Engineer: A phenylalanine sits amid the helical site on this target, a DUF892 family protein from Kaistella. How does our 69-residue minibinder meet it?

The target sequence: MKNIEKTLIGIQSTEILQSKSLLNSFFIQSLQEMFYAENVLAQEFAGLKNQIISSDLENTIGIHFAIHLKHKERLEKIFQLINVSNSSTICSSFNALLSEGKNQLSVFSDDHSNWEIALILVSQKLTHYKIASYGGLAHLAIKLNHYKAATLLAFSVQEEEDYISNNLNGVIDRFMASRFLSSNN

The starting binder: SEVSKAMSALRKLYKFAIEDGDKDLAKVVEKIMDDDNLEKFSSGSDLMEEIADKIFDKFEDDDDDDDDD

Analyst: That is target Phe155, met by Ala9 on binder helix 1 and Met48 on helix 4. Nearby, binder Phe16 lies among small nonpolar target residues and His139. Every residue we discuss from position 70 upward is the target's, and lower numbers are the binder's. All structures and binding effects here are computed, not measured.

Engineer: What happens with leucine in place of both Ser8 and Phe56?

Analyst: The mutant is level by the score, so the starting design remains our template, the best so far. Leu8 touches target Gln158 as serine does. On helix 4, Leu56 gives up the ring's contacts with Leu81, Lys148 and Leu152, while binder Ala52 picks up Lys148. The ring appears dispensable.

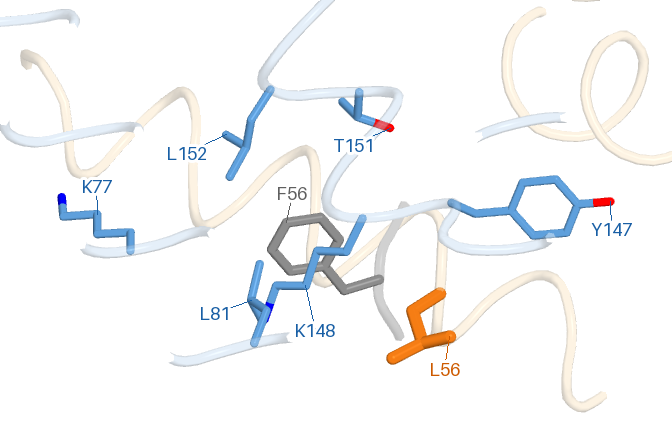
Leucine (orange) in place of Phe56 (gray), with target Leu81, Lys148 and Leu152 in blue. Throughout, dashed lines are the polar contacts of just the one model drawn; the discussion ignores those that don't recur across predictions.

Engineer: And lysine in place of Glu49, with leucine in place of Ile55?

Analyst: Far inferior by the score. Leu55 keeps the contact with target Thr151, but Lys49 loses the salt bridge to Lys77. Putting a positive charge near that lysine is the likelier cause, though the changes are not separated.

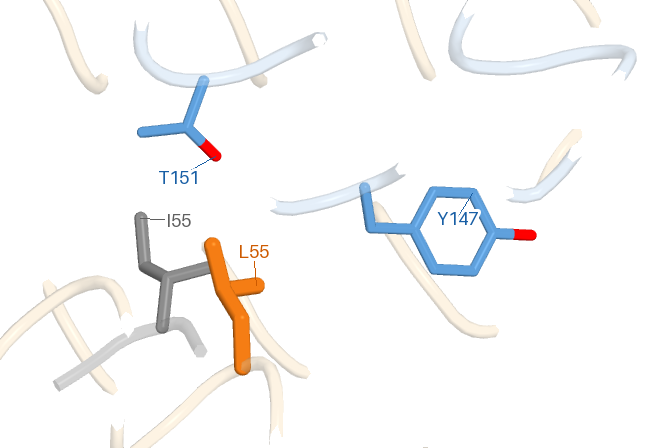
Leucine in place of Ile55, beside target Tyr147 and Thr151.

Engineer: What about lysine in place of Phe16 and isoleucine in place of Leu25?

Analyst: By the score it is far inferior, and no reliable binding arrangement is predicted. In the template, Phe16 covers target Gly135, Ala138, His139, Ala154 and Val157, while Leu25 on helix 2 meets Ile142 and Tyr147. Burying a charge in the ring's largely nonpolar patch is probably costly.

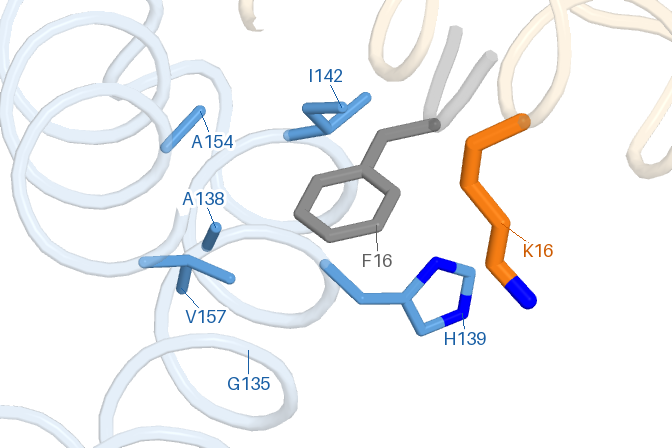
Lysine in place of Phe16, with target Ala138, His139, Ala154 and Val157.

Engineer: How does glycine in place of Ala9 fare, with lysine in place of Met48?

Analyst: This mutant is superior by the score and becomes the template. Gly9 only grazes target Phe155 and Gln158, where alanine rests against them. Lys48 stays against Phe155 and forms a salt bridge with Glu159, despite the positive Lys70 and Arg74 nearby. Binder Leu10 now reaches Phe155, and Leu13 reaches Ala150. Losing the methyl may let helix 1 settle differently, but either change could account for the gain.

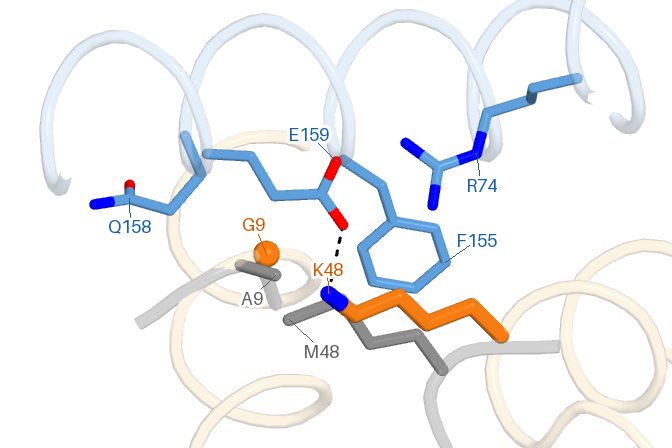
Lysine in place of Met48 and glycine in place of Ala9, near target Phe155, Gln158 and Glu159.

Engineer: Suppose alanine returns in place of Gly9, with glutamine in place of Lys12.

Analyst: The result is far inferior by the score. Gln12 trades the salt bridge with target Glu161 for hydrogen bonds to it and Gln158. Ala9 leans on Phe155, and the new contacts of Leu10 and Leu13 disappear. That fits a methyl acting as a wedge, although the lost charge may also matter.

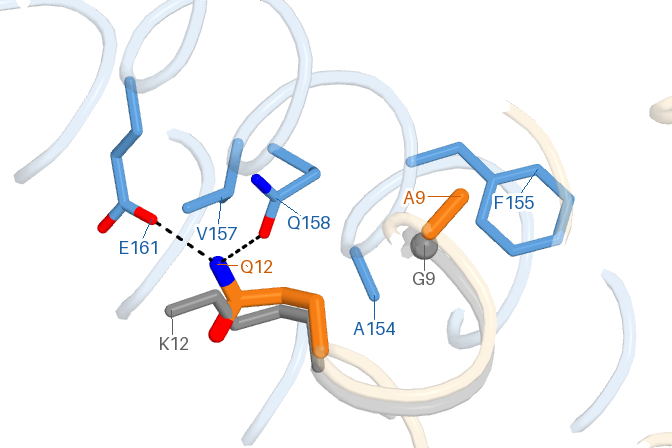
Glutamine in place of Lys12 and alanine in place of Gly9, near target Phe155, Gln158 and Glu161.

Engineer: Leucine in place of Phe16, and proline in place of Lys48?

Analyst: About equal by the score, so the template stays. Leu16 holds target His139 and Ala154 but loses Ala138 and Val157. Pro48 touches Arg74 and Phe155, without the bridge to Glu159. A smaller hydrophobic residue seems tolerable at 16, and that bridge looks optional.

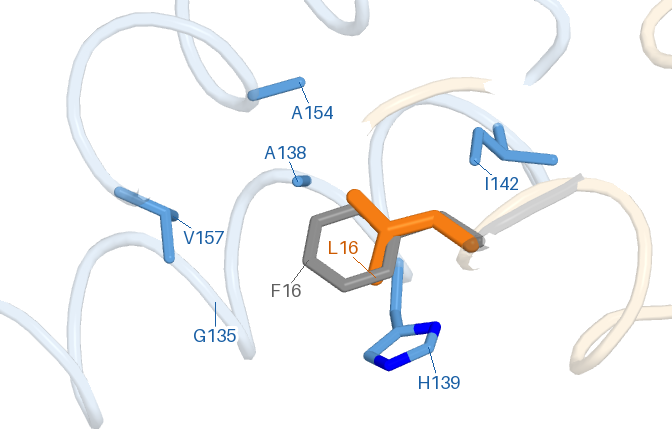
Leucine in place of Phe16, among target Ala138, His139, Ala154 and Val157.

Engineer: What comes of methionine in place of Lys12 and tyrosine in place of Glu49?

Analyst: The score hardly moves, and neither is kept. Met12 still lies along target Val157 and Gln158 but loses Ala154 and the Glu161 bridge. Tyr49 spreads across Arg74, Lys77 and Leu152. Either the bridge is worth little or the tyrosine's broader contact compensates.

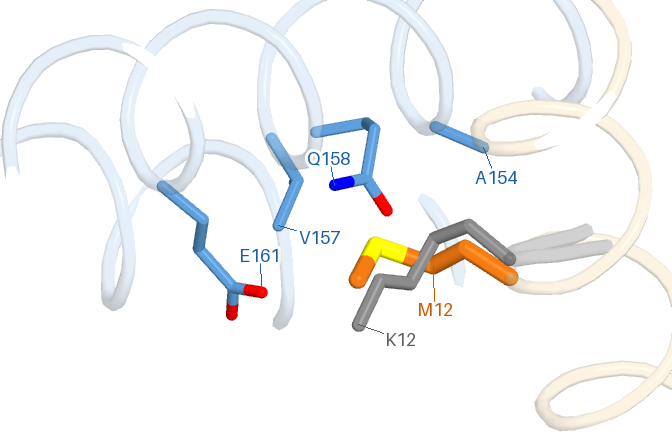
Methionine in place of Lys12, beside target Val157, Gln158 and Glu161.

Engineer: And serine in place of Leu10, with arginine in place of Leu13?

Analyst: That pair is far inferior by the score, and the binder's placement becomes uncertain. The template's Leu10 meets target Phe155, while Leu13 covers Ala150, Thr151 and Ala154. Serine offers little nonpolar surface, and a long, charged arginine presumably fits poorly against alanines.

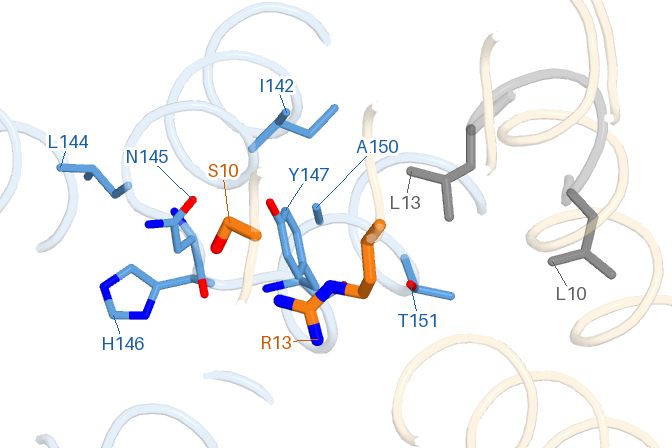
Arginine in place of Leu13 and serine in place of Leu10, overlaid on the template's pose near target Ile142, Tyr147, Ala150 and Thr151.

Engineer: How about leucine in place of Glu19 and valine in place of Lys48?

Analyst: It is comparable by the score, leaving the template unchanged. Leu19 touches target His139 just as glutamate does. Val48 keeps Phe155 and sheds both the Glu159 bridge and the nearby like charges, effects that may cancel. Binder Glu49 also regains its bridge to Lys77.

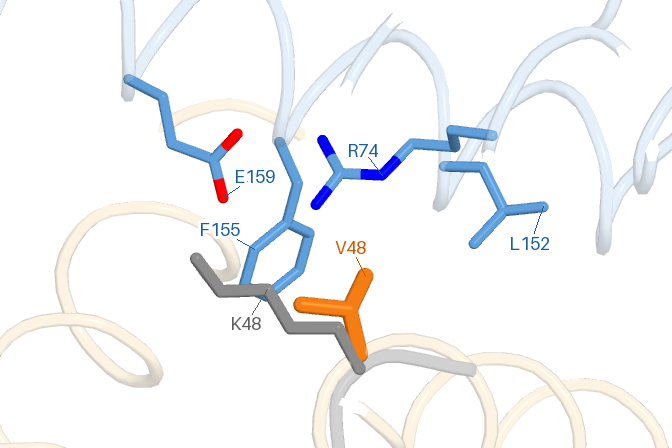
Valine in place of Lys48, with target Arg74, Phe155 and Glu159.

Engineer: Threonine in place of Ile55, with tyrosine in place of Phe59?

Analyst: The score shows no real difference, so the template stands. Ile55 touches target Tyr147 and Lys148, and Phe59 touches Tyr147, whereas neither replacement holds a lasting contact. This end of helix 4 seems to add little predicted binding.

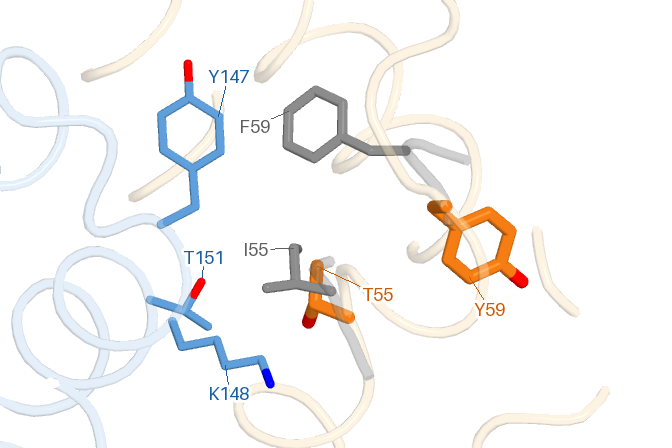
Threonine in place of Ile55 and tyrosine in place of Phe59, near target Tyr147, Lys148 and Thr151.

Engineer: What does leucine in place of Ala17 do, alongside lysine in place of Glu49?

Analyst: The mutant is far inferior by the score. Leu17 makes fuller contact with target Ile142, but binder Asp20 and Asp22 lose that residue, and Asp22 loses its hydrogen bond to Tyr147, which suggests crowding. Lys49 again lets go of Lys77. Both mutants carrying it fall steeply, consistent with repulsion, though neither isolates it.

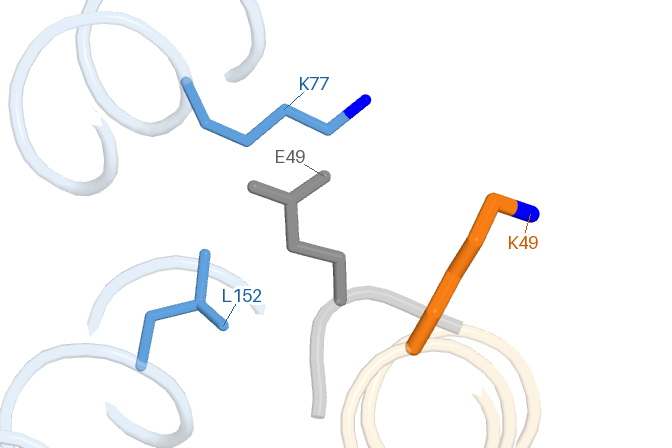
Lysine in place of Glu49, near target Lys77 and Leu152.

Engineer: And alanine in place of Leu10, with lysine in place of Phe59?

Analyst: Inferior by the score. Ala10 scarcely reaches target Phe155. Lys59 still touches Tyr147, but binder Asp22 no longer rests against that ring, and Asp20 leaves Ile142 while gaining a backbone hydrogen bond with Lys143. Thinner cover over Phe155 is a plausible cause.

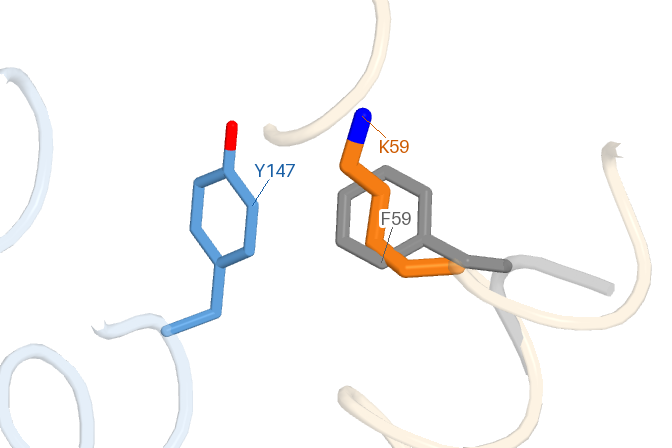
Lysine in place of Phe59, beside target Tyr147.

Engineer: What about aspartate in place of Phe16 and threonine in place of Lys48?

Analyst: By the score this is far inferior, with no dependable model of the complex. Position 48 accepts proline and valine in other mutants, so suspicion falls on Asp16. The patch around target Ala138, Ala154 and Val157 seems to reject either charge.

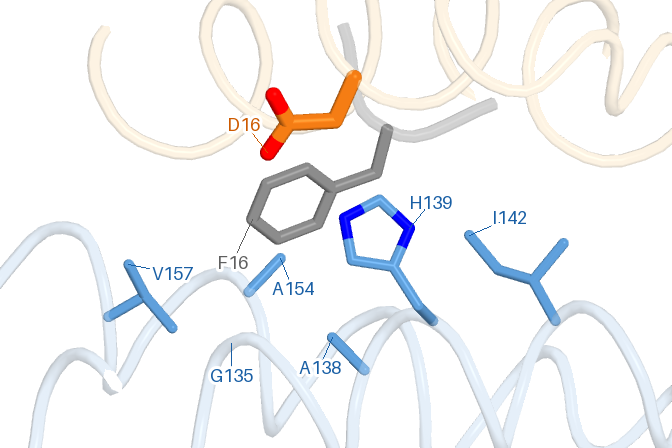
Aspartate in place of Phe16, overlaid on the template's pose among target Ala138, His139, Ala154 and Val157.

Engineer: Asparagine in place of Leu10, and isoleucine in place of Leu13?

Analyst: Those changes leave it far inferior by the score. Polar Asn10 only brushes target Phe155. Ile13 retains Ala150, Thr151 and Ala154 and adds Ile142, so the contacts point toward position 10, although isoleucine's branching near the backbone may also suit the helix less well.

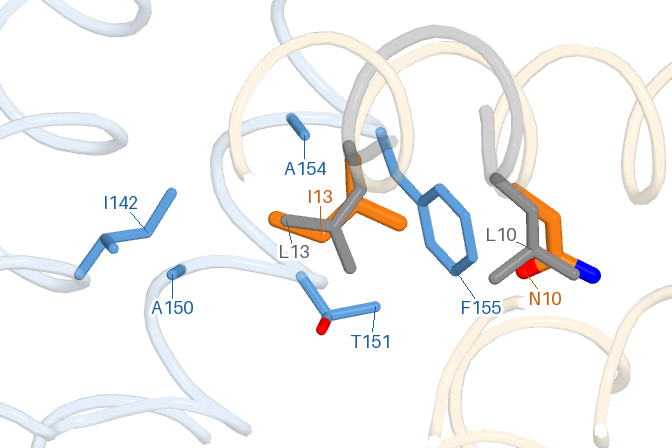
Isoleucine in place of Leu13 and asparagine in place of Leu10, with target Ile142, Ala150, Ala154 and Phe155.

Engineer: How does threonine in place of Gly9 fare, with arginine in place of Lys12?

Analyst: It is far inferior by the score. Arg12 preserves the bridge to target Glu161 and hydrogen-bonds to Gln158. Thr9 presses against Ala154 and Phe155, while binder Leu10 loses Phe155 and Phe16 loses Ala154. As with alanine, a side chain at 9 appears to displace its larger neighbours.

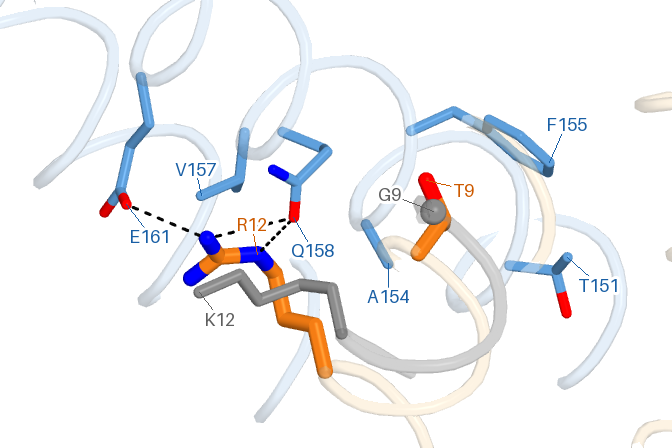
Arginine in place of Lys12 and threonine in place of Gly9, near target Ala154, Phe155, Gln158 and Glu161.

Engineer: And arginine in place of Ser8, with alanine in place of Phe56?

Analyst: Superior by the score, and both changes enter the template. Arg8 keeps target Gln158 and extends to a salt bridge with Asp162. Ala56 sits against Lys148, which the ring only skims, and binder Glu49 bridges to Lys77 again. The earlier leucine pair here brings no gain, so the new charge is an appealing explanation, but alanine may contribute.

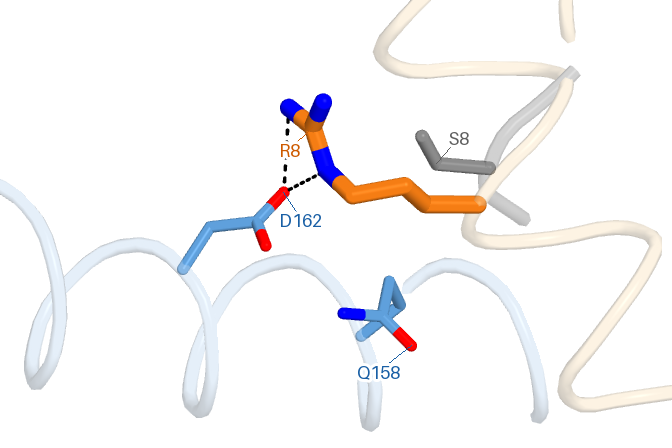
Arginine in place of Ser8, beside target Gln158 and Asp162.

Engineer: What about lysine in place of Arg8 and leucine in place of Phe59?

Analyst: The score is essentially unchanged, and the template is retained. Lys8 maintains the bridge to target Asp162, and Leu59 still meets Tyr147. Either positive side chain seems to serve at 8.

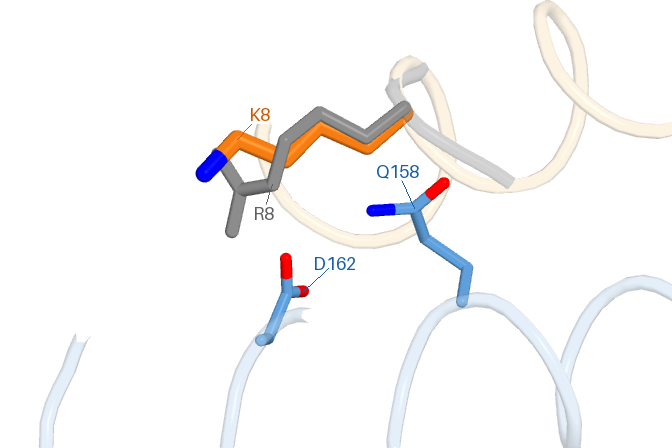
Lysine in place of Arg8, beside target Gln158 and Asp162.

Engineer: Which design is best overall?

Analyst: The one carrying Arg8, Gly9, Lys48 and Ala56. It is far superior to the start by the score, and its interface is predicted with confidence.

Its sequence: SEVSKAMRGLRKLYKFAIEDGDKDLAKVVEKIMDDDNLEKFSSGSDLKEEIADKIADKFEDDDDDDDDD

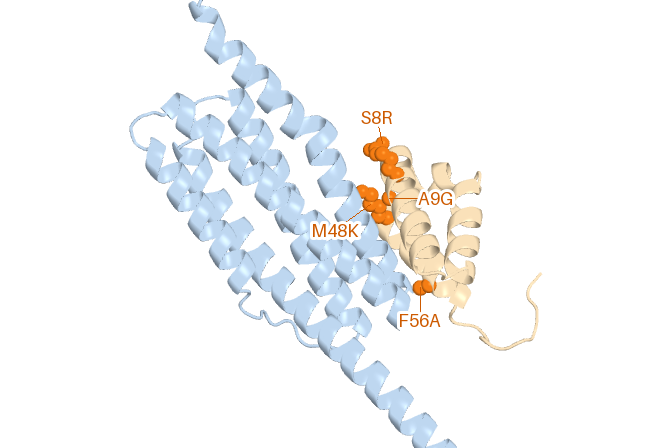
The final complex, with the target pale blue, the binder pale orange and side chains that differ from the start as orange spheres.

Engineer: What does this target want from a binder?

Analyst: The changes come in pairs, so individual roles are inferences. The predictions favor a hydrophobic face on helix 1: Leu10 against target Phe155, Leu13 over Ala150 and Ala154, and phenylalanine, or perhaps leucine, at 16. Glycine at 9 seems to give that face room.

Around it, they favor a positive residue at 8 for target Asp162, a long side chain such as lysine at 12 for Val157 and Glu161, and glutamate, or possibly tyrosine, at 49 for Lys77. Positions 48, 55 and 59 look more permissive, and 56 can be small. The predictions argue against charge at 13 or 16, small or polar residues at 10, added bulk at 9 or 17, and lysine at 49.